# Minibinder mutations at the interface with RNA 2',3'-cyclic phosphodiesterase

The target is RNA 2',3'-cyclic phosphodiesterase from unclassified Candidatus Omnitrophota.

Target sequence: MRAFIAVEIDHQAKQKISELILQLKKSNADVKWVTEDQMHFTLKFLGNIDKDKVRGISDSISSVSDNFNSFKIAFSRIGAFPSLNHPAVIWLGIDKGAESLKMLNEKIEAALEKSGFERESREFKPHLTLGRVRSDKNMLGLTKLLKETAFCLRNDVQINKLTLFQSNLSPKGATYSILLQKYLQNI

Starting binder: MTYQELYRSPEFQRYIREKLPEIKREKLEYLVEHGTEYEFYNYAFDVYIEVYGKDYDSALEFLMFLFQ

Co-folded model of the target and the binder:
Amino acid sequence: MRAFIAVEIDHQAKQKISELILQLKKSNADVKWVTEDQMHFTLKFLGNIDKDKVRGISDSISSVSDNFNSFKIAFSRIGAFPSLNHPAVIWLGIDKGAESLKMLNEKIEAALEKSGFERESREFKPHLTLGRVRSDKNMLGLTKLLKETAFCLRNDVQINKLTLFQSNLSPKGATYSILLQKYLQNI
Amino acid sequence: MTYQELYRSPEFQRYIREKLPEIKREKLEYLVEHGTEYEFYNYAFDVYIEVYGKDYDSALEFLMFLFQ
């Protein structure tokens, strides 16, 4: 089975990000926008794993969750790759809680390395992809909206659990099933 | 930086020679010479995801690293 470890984003935050996407869709640019099911922070890809490895992975996740406090994140401004003037990918940055996400990622990497999973060599940089640009259709309208649209979150997002997802591929795309969840510690 | 400059970068050239099958390298070369920027980036992202079995955010992180 294909699996990955992620932190989920609460429903209210997903609704606010979906509202932002609806505003950006007004550009009529050629963009493949993410769906709410795709709104999460992947901490580690496990690749194709045997079902008998799930218990060992569960123990590794518990070793992290039992020793990590829950925390809050806040989304920052809209960004784009390579730039807002020349967007190929549109993303939402993280300000508050970015260091806690990086620390959580590092703890997961270390725990899974002990279980035989190769460590990621590049620095974890938390961000949330909103969409990918497929052509230059209505690009001037898109770049104008990216620069002008205010993104204001009223509530911080609580990160309180680690989730092991199974990824199931179909002709219509990937679907995700929860294999297990482990709760972080309360302050 | 342009997508042609990214394609020519030592790090990207090492990646495509060491990790990609010849057919995928040839398509990236075709797109950098004859395609659009969006065709190049979308294929580069899709190929990275396929080769490493990862997601679009991972591919984006790789390309952003090369732009630094």

All structures and outcomes here are computed predictions, and none has been tested experimentally.

## The aromatic patches around target Phe81 and Phe45

The first design carries the binder mutations Tyr41→Val/Tyr48→Gln/Met64→Tyr, and the predicted effect on binding is unfavorable. Val41 still reaches target Ala88 but not Phe81 or Pro82, Gln48 loses the hydrogen bond to target Arg122, and Tyr64 trades target Phe81 and Trp91 for Lys125. Reduced hydrophobic cover is a plausible cause, though no single mutation can be blamed.

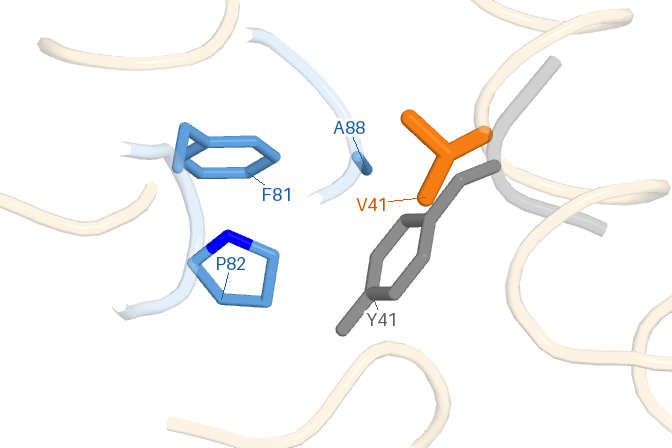
Tyr41→Val beside target Phe81, Pro82 and Ala88, with the old side chain in gray, the new one in orange and target residues in blue. In every panel, a dashed line is a polar contact in that particular model; the discussion ignores those that don't recur across predictions.

Carrying Glu37→Phe, the binder is expected to attach far less firmly. Glu37 rests against target His86 and hydrogen-bonds to it, a bond that a phenyl ring cannot replace. The mutant cannot be placed reliably, so its contacts are unknown.

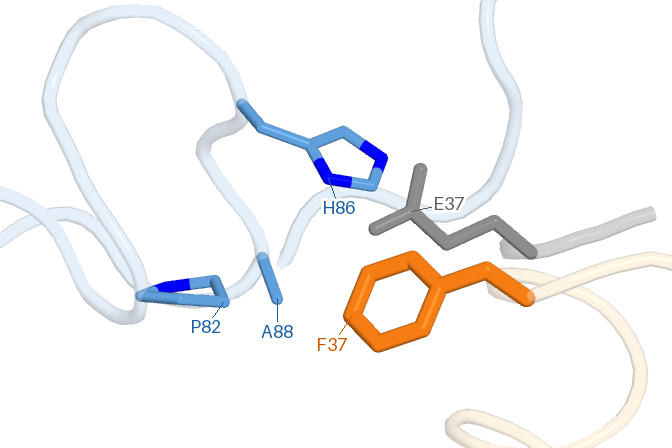
Glu37→Phe with target Pro82, His86 and Ala88.

The binder's loop receives Asp55→Phe, and the modelled outcome is a decline in binding. The ring keeps the contact with target Phe45 and adds target Phe4 and Tyr176. However, binder Lys54 loses its salt bridge to target Glu120, and binder Asp57 loses hold of target His127. The added bulk may unsettle these neighbors.

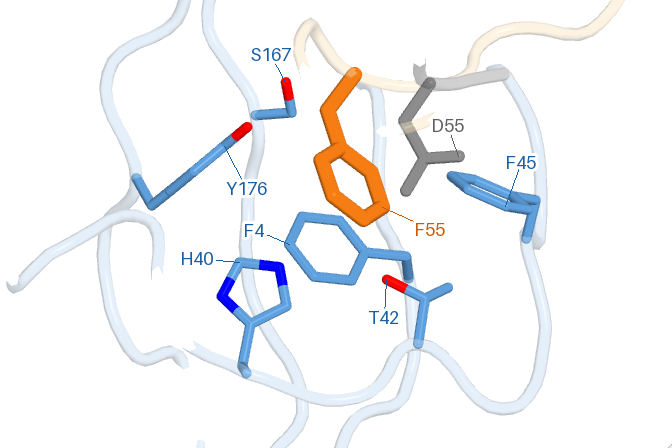
Asp55→Phe among target Phe4, Thr42, Phe45 and Tyr176.

## Around target Arg132 and Arg122

The predicted affinity conferred by Tyr56→Met far exceeds that of the starting binder. Met56 retains the tyrosine's contacts with target Thr129 and Arg132 and also reaches target Val89, suggesting that a flexible, nonpolar chain fits here better than a rigid ring. The backbone of binder Asn42 gains a hydrogen bond to target Arg132, while binder Asp57 loses one to target His127. This becomes the best design so far, and Met56 is carried forward.

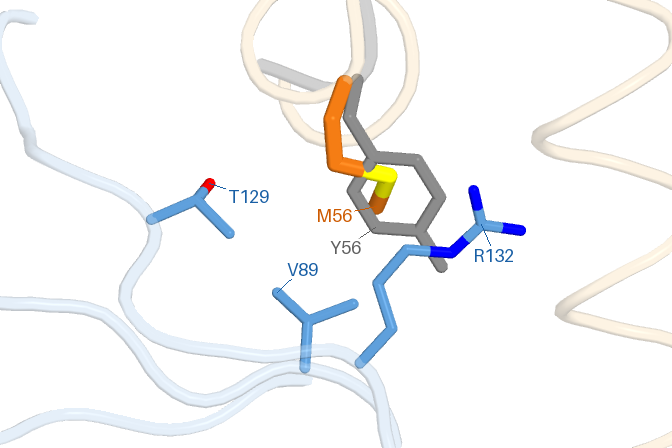
Tyr56→Met with target Val89, Thr129 and Arg132.

With Asp46→Trp, computed binding goes down sharply. Asp46 forms a salt bridge with target Arg132, whereas the tryptophan design has no dependable binding geometry. Losing the charge, adding bulk, or both could be responsible.

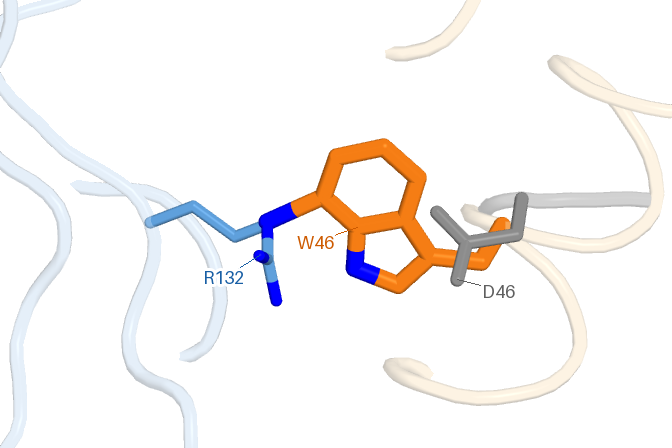
Asp46→Trp beside target Arg132.

Tyr48→Ser is evaluated, and the prediction is strongly unfavorable. The short serine does not keep the tyrosine's hydrogen bond to target Arg122, although binder Phe65 now meets that arginine. Binder Phe45 also leaves target Phe81, and binder Lys54 parts from target Glu120, so the ring may help support the surrounding interface.

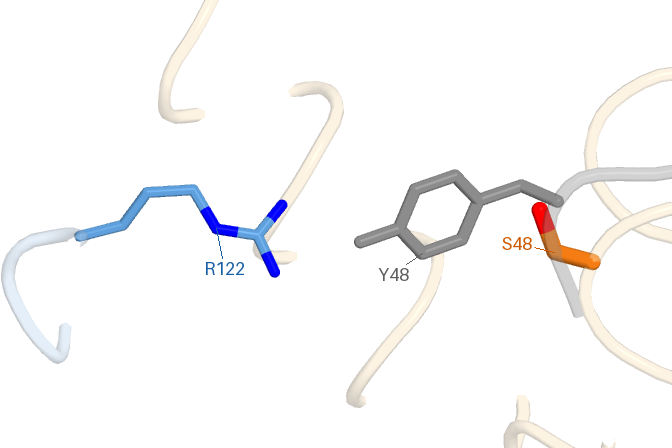
Tyr48→Ser beside target Arg122.

## The binder loop and its flanking helices

With Glu37→Gln/Lys54→Arg/Phe67→Lys, the binder is predicted to hold much less firmly. Arg54 lies against target Ser121 in place of Phe45 and Glu120. Lys67 only grazes target Pro82, where the phenylalanine covered both Phe81 and Pro82, and Gln37 loses an already marginal contact. The whole binder shifts, which further obscures each mutation's share.

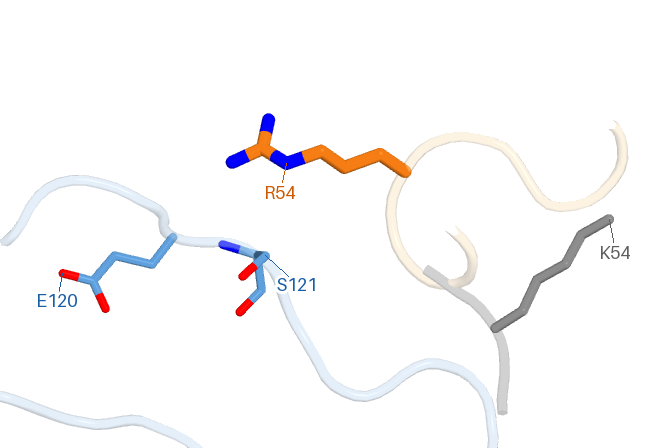
Lys54→Arg near target Glu120 and Ser121, with the old binder superimposed on the new pose.

The mutation Asp55→Asn is introduced, and the computed outcome is a steep decline in binding. Asn55 stays against target Phe45 and adds a hydrogen bond to target Thr42, so the contacts do not explain the result. Since phenylalanine also fares worse here, the negative charge may matter.

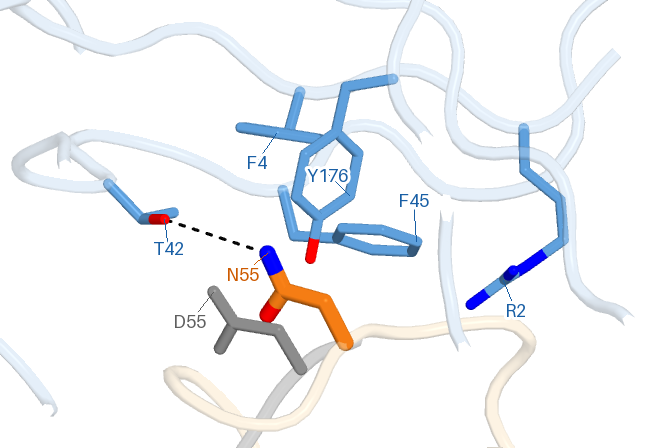
Asp55→Asn among target Arg2, Phe4, Thr42 and Phe45.

The modelled affinity with Tyr38→Arg/Lys54→Ile/Gln68→Thr falls far behind that of the best design so far. Tyr38 spreads over target Ala88, Val133 through Asp136, and Met139. Arg38 covers less of this surface, though it forms a salt bridge with target Asp136 and a hydrogen bond to the backbone of target Pro87. Ile54 keeps target Phe45 but cannot pair with Glu120, while Thr68 hydrogen-bonds to target Lys125. The new polar contacts apparently do not make up for the losses.

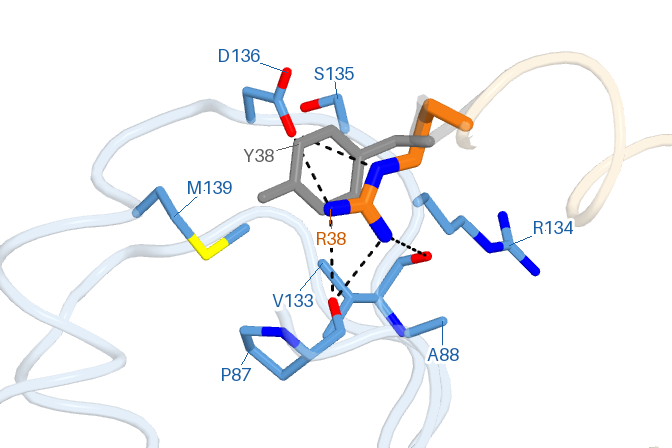
Tyr38→Arg with target Pro87, Ala88, Val133, Asp136 and Met139.

With Met56→Glu/Asp57→Asn/Glu61→Thr, predicted binding goes down. Glu56 gains a salt bridge to target Arg132 but gives up Val89. Asn57 keeps the hydrogen bonds to target Thr129 and adds others to His127, and Thr61 stays against target Lys125. The result fits a preference for nonpolar contact at binder position 56, without isolating it.

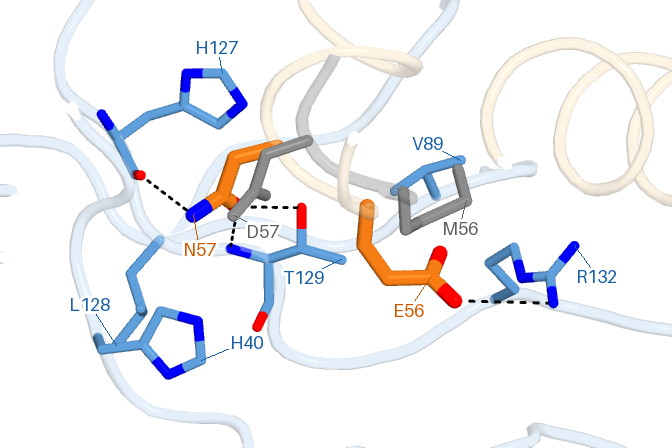
Met56→Glu/Asp57→Asn with target Val89, His127, Thr129 and Arg132.

For Tyr38→Pro/Tyr48→Arg/Phe62→Tyr, the computed verdict is highly unfavorable. Pro38 loses target Ala88, Arg134 and Met139. Arg48 replaces a hydrogen bond to target Arg122 with a nearby like charge, and Tyr62 only brushes that arginine, on which the phenylalanine rested. Binder Lys54 also leaves target Phe45 and Glu120. Lost packing and charge repulsion may both contribute.

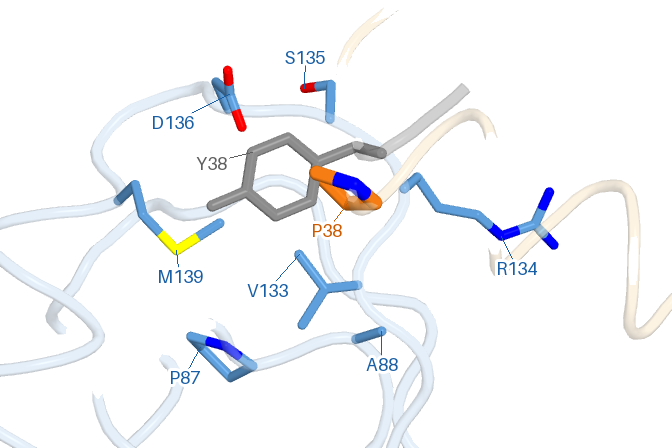
Tyr38→Pro with target Ala88, Val133 through Asp136, and Met139.

## The target's Arg122–Thr129 stretch and Phe81–His86 edge

Bearing Glu37→Gln/Ser58→Thr/Glu61→Trp, the binder is expected to attach far more weakly. Its positions 37 and 58 remain peripheral. Where Glu61 lay against target Lys125, Trp61 hydrogen-bonds to that residue's backbone and meets target Phe124 and His127. Meanwhile, target Thr129 loses its contact with binder Met56 and its backbone hydrogen bond to binder Asp57, a disturbance that may outweigh the gains.

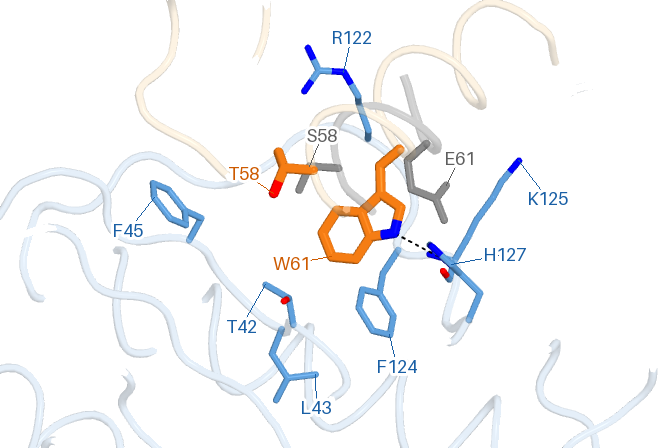
Ser58→Thr/Glu61→Trp with target Phe45, Arg122, Phe124, Lys125 and His127.

The binder receives Phe45→Ala/Asp57→Asn/Phe67→Tyr, and the predicted outcome is a large decline in binding. Beforehand, binder Phe45 covers target Phe81 and Val89, Asp57 engages target His127 and Thr129, and Phe67 covers target Phe81 and Pro82. The new complex is too uncertain to interpret, although removing the ring at position 45 could leave a hydrophobic gap.

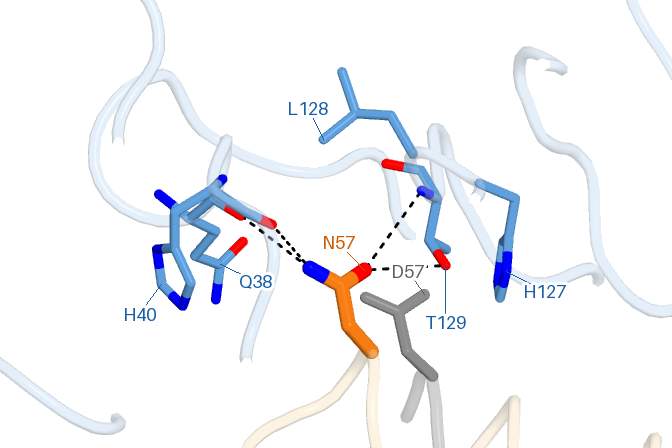
Asp57→Asn with target His40, His127 and Thr129.

The computed affinity with Glu37→Arg/Glu61→Gln/Phe67→Glu roughly equals that of the best design so far. Arg37 turns a faint contact with target His86 into packing and a hydrogen bond. Gln61 bonds to the backbone of target Lys125 and touches His127, while Glu67 keeps target Phe81 but loses Pro82. Gains and losses may cancel, and the design is not carried forward.

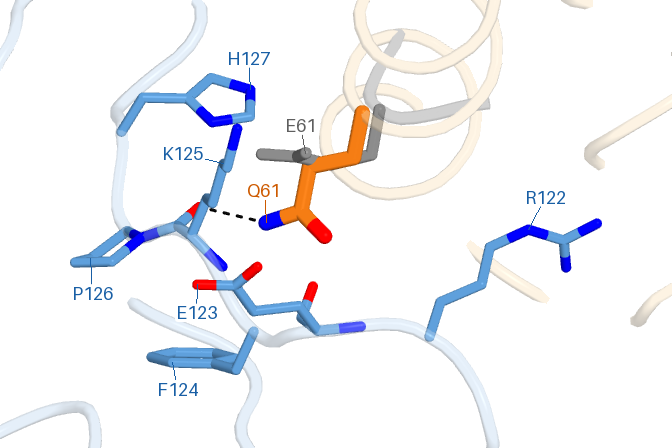
Glu61→Gln beside target Arg122 through His127.

With Asp46→Thr/Phe62→Leu/Phe67→Trp, modelled binding drops steeply. The original residues engage target Arg132, Arg122 and the Phe81–Pro82 pair, respectively, and no trustworthy placement emerges for the mutant. The resemblance to Asp46→Trp points toward the missing salt bridge, though the other mutations may contribute.

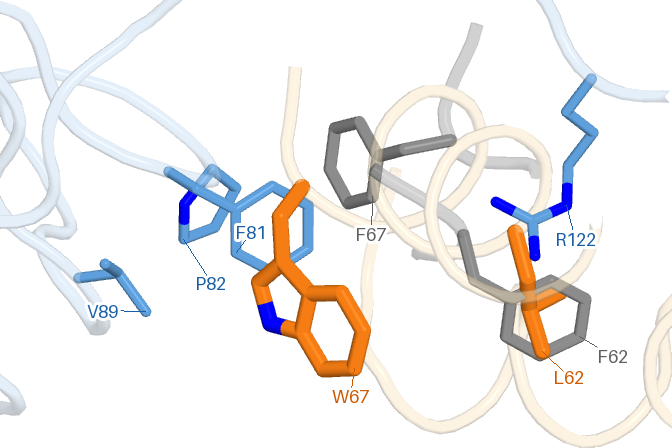
Phe62→Leu/Phe67→Trp near target Phe81, Pro82, Val89 and Arg122, with the variant superimposed on the earlier design's pose.

Glu37→His/Glu61→Gln/Phe65→Glu is evaluated, and the predicted effect on binding is favorable. His37 settles against target Pro82 and His86, which the glutamate only skimmed, and bonds to the His86 backbone. Gln61 stays on target Lys125 and adds a hydrogen bond to the backbone of target Glu123. Phe65 had no lasting target contact, whereas Glu65 forms salt bridges with target Arg122 and Lys125. Binder Tyr38 gains a hydrogen bond to target His86, while binder Tyr48 loses its bond to target Arg122, so that bond appears dispensable. Better charge matching and a closer fit at His86 may both help, and all three mutations are kept.

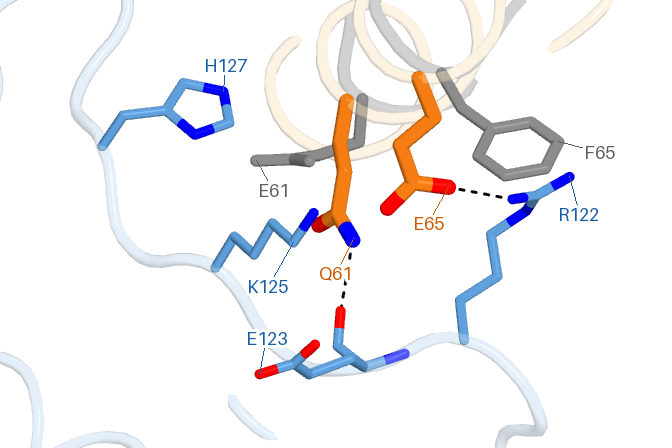
Glu61→Gln/Phe65→Glu with target Arg122, Glu123, Lys125 and His127.

## The interface as a whole

The best design overall carries Glu37→His/Tyr56→Met/Glu61→Gln/Phe65→Glu. Its interface is modelled with confidence, and it is predicted to bind far better than the starting binder.

Final binder: MTYQELYRSPEFQRYIREKLPEIKREKLEYLVEHGTHYEFYNYAFDVYIEVYGKDMDSALQFLMELFQ

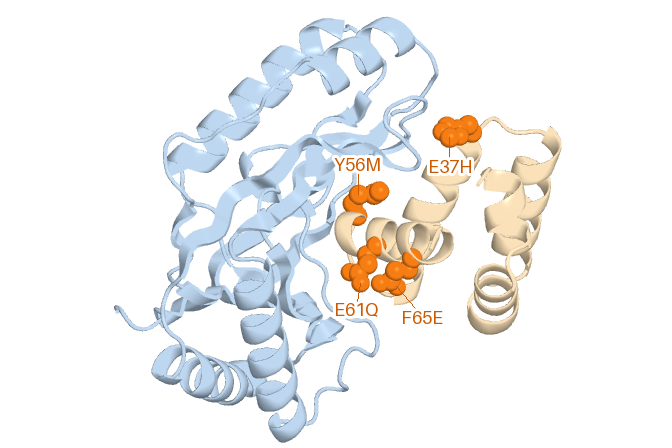
The final complex, with the target in pale blue, the binder in pale orange and side chains that differ from the start as orange spheres.

The predictions favor a hydrophobic center bordered by matched polar groups. Binder Tyr41, Phe45, Leu60, Leu63, Met64 and Phe67 surround target Phe81, and the broad ring of binder Tyr38 covers target Val133 through Asp136. The clearest individual gain comes from a flexible, nonpolar methionine at binder position 56, which reaches target Val89.

Among the binder's polar residues, the predictions favor aspartate at 46 opposite target Arg132, aspartate at 55 in the loop, and tyrosine at 48. With less direct evidence, they support Lys54 paired with target Glu120 and Asp57 hydrogen-bonded to target Thr129. Binder His37, Gln61 and Glu65 are favored as a group, placing a polar ring at target His86 and an acid by target Arg122 and Lys125. The predictions argue against removing the charge at binder positions 46 or 55, putting phenylalanine at 37, shrinking the aromatic side chains at 38, 41, 45 or 48, and adding peripheral contacts at the expense of central ones.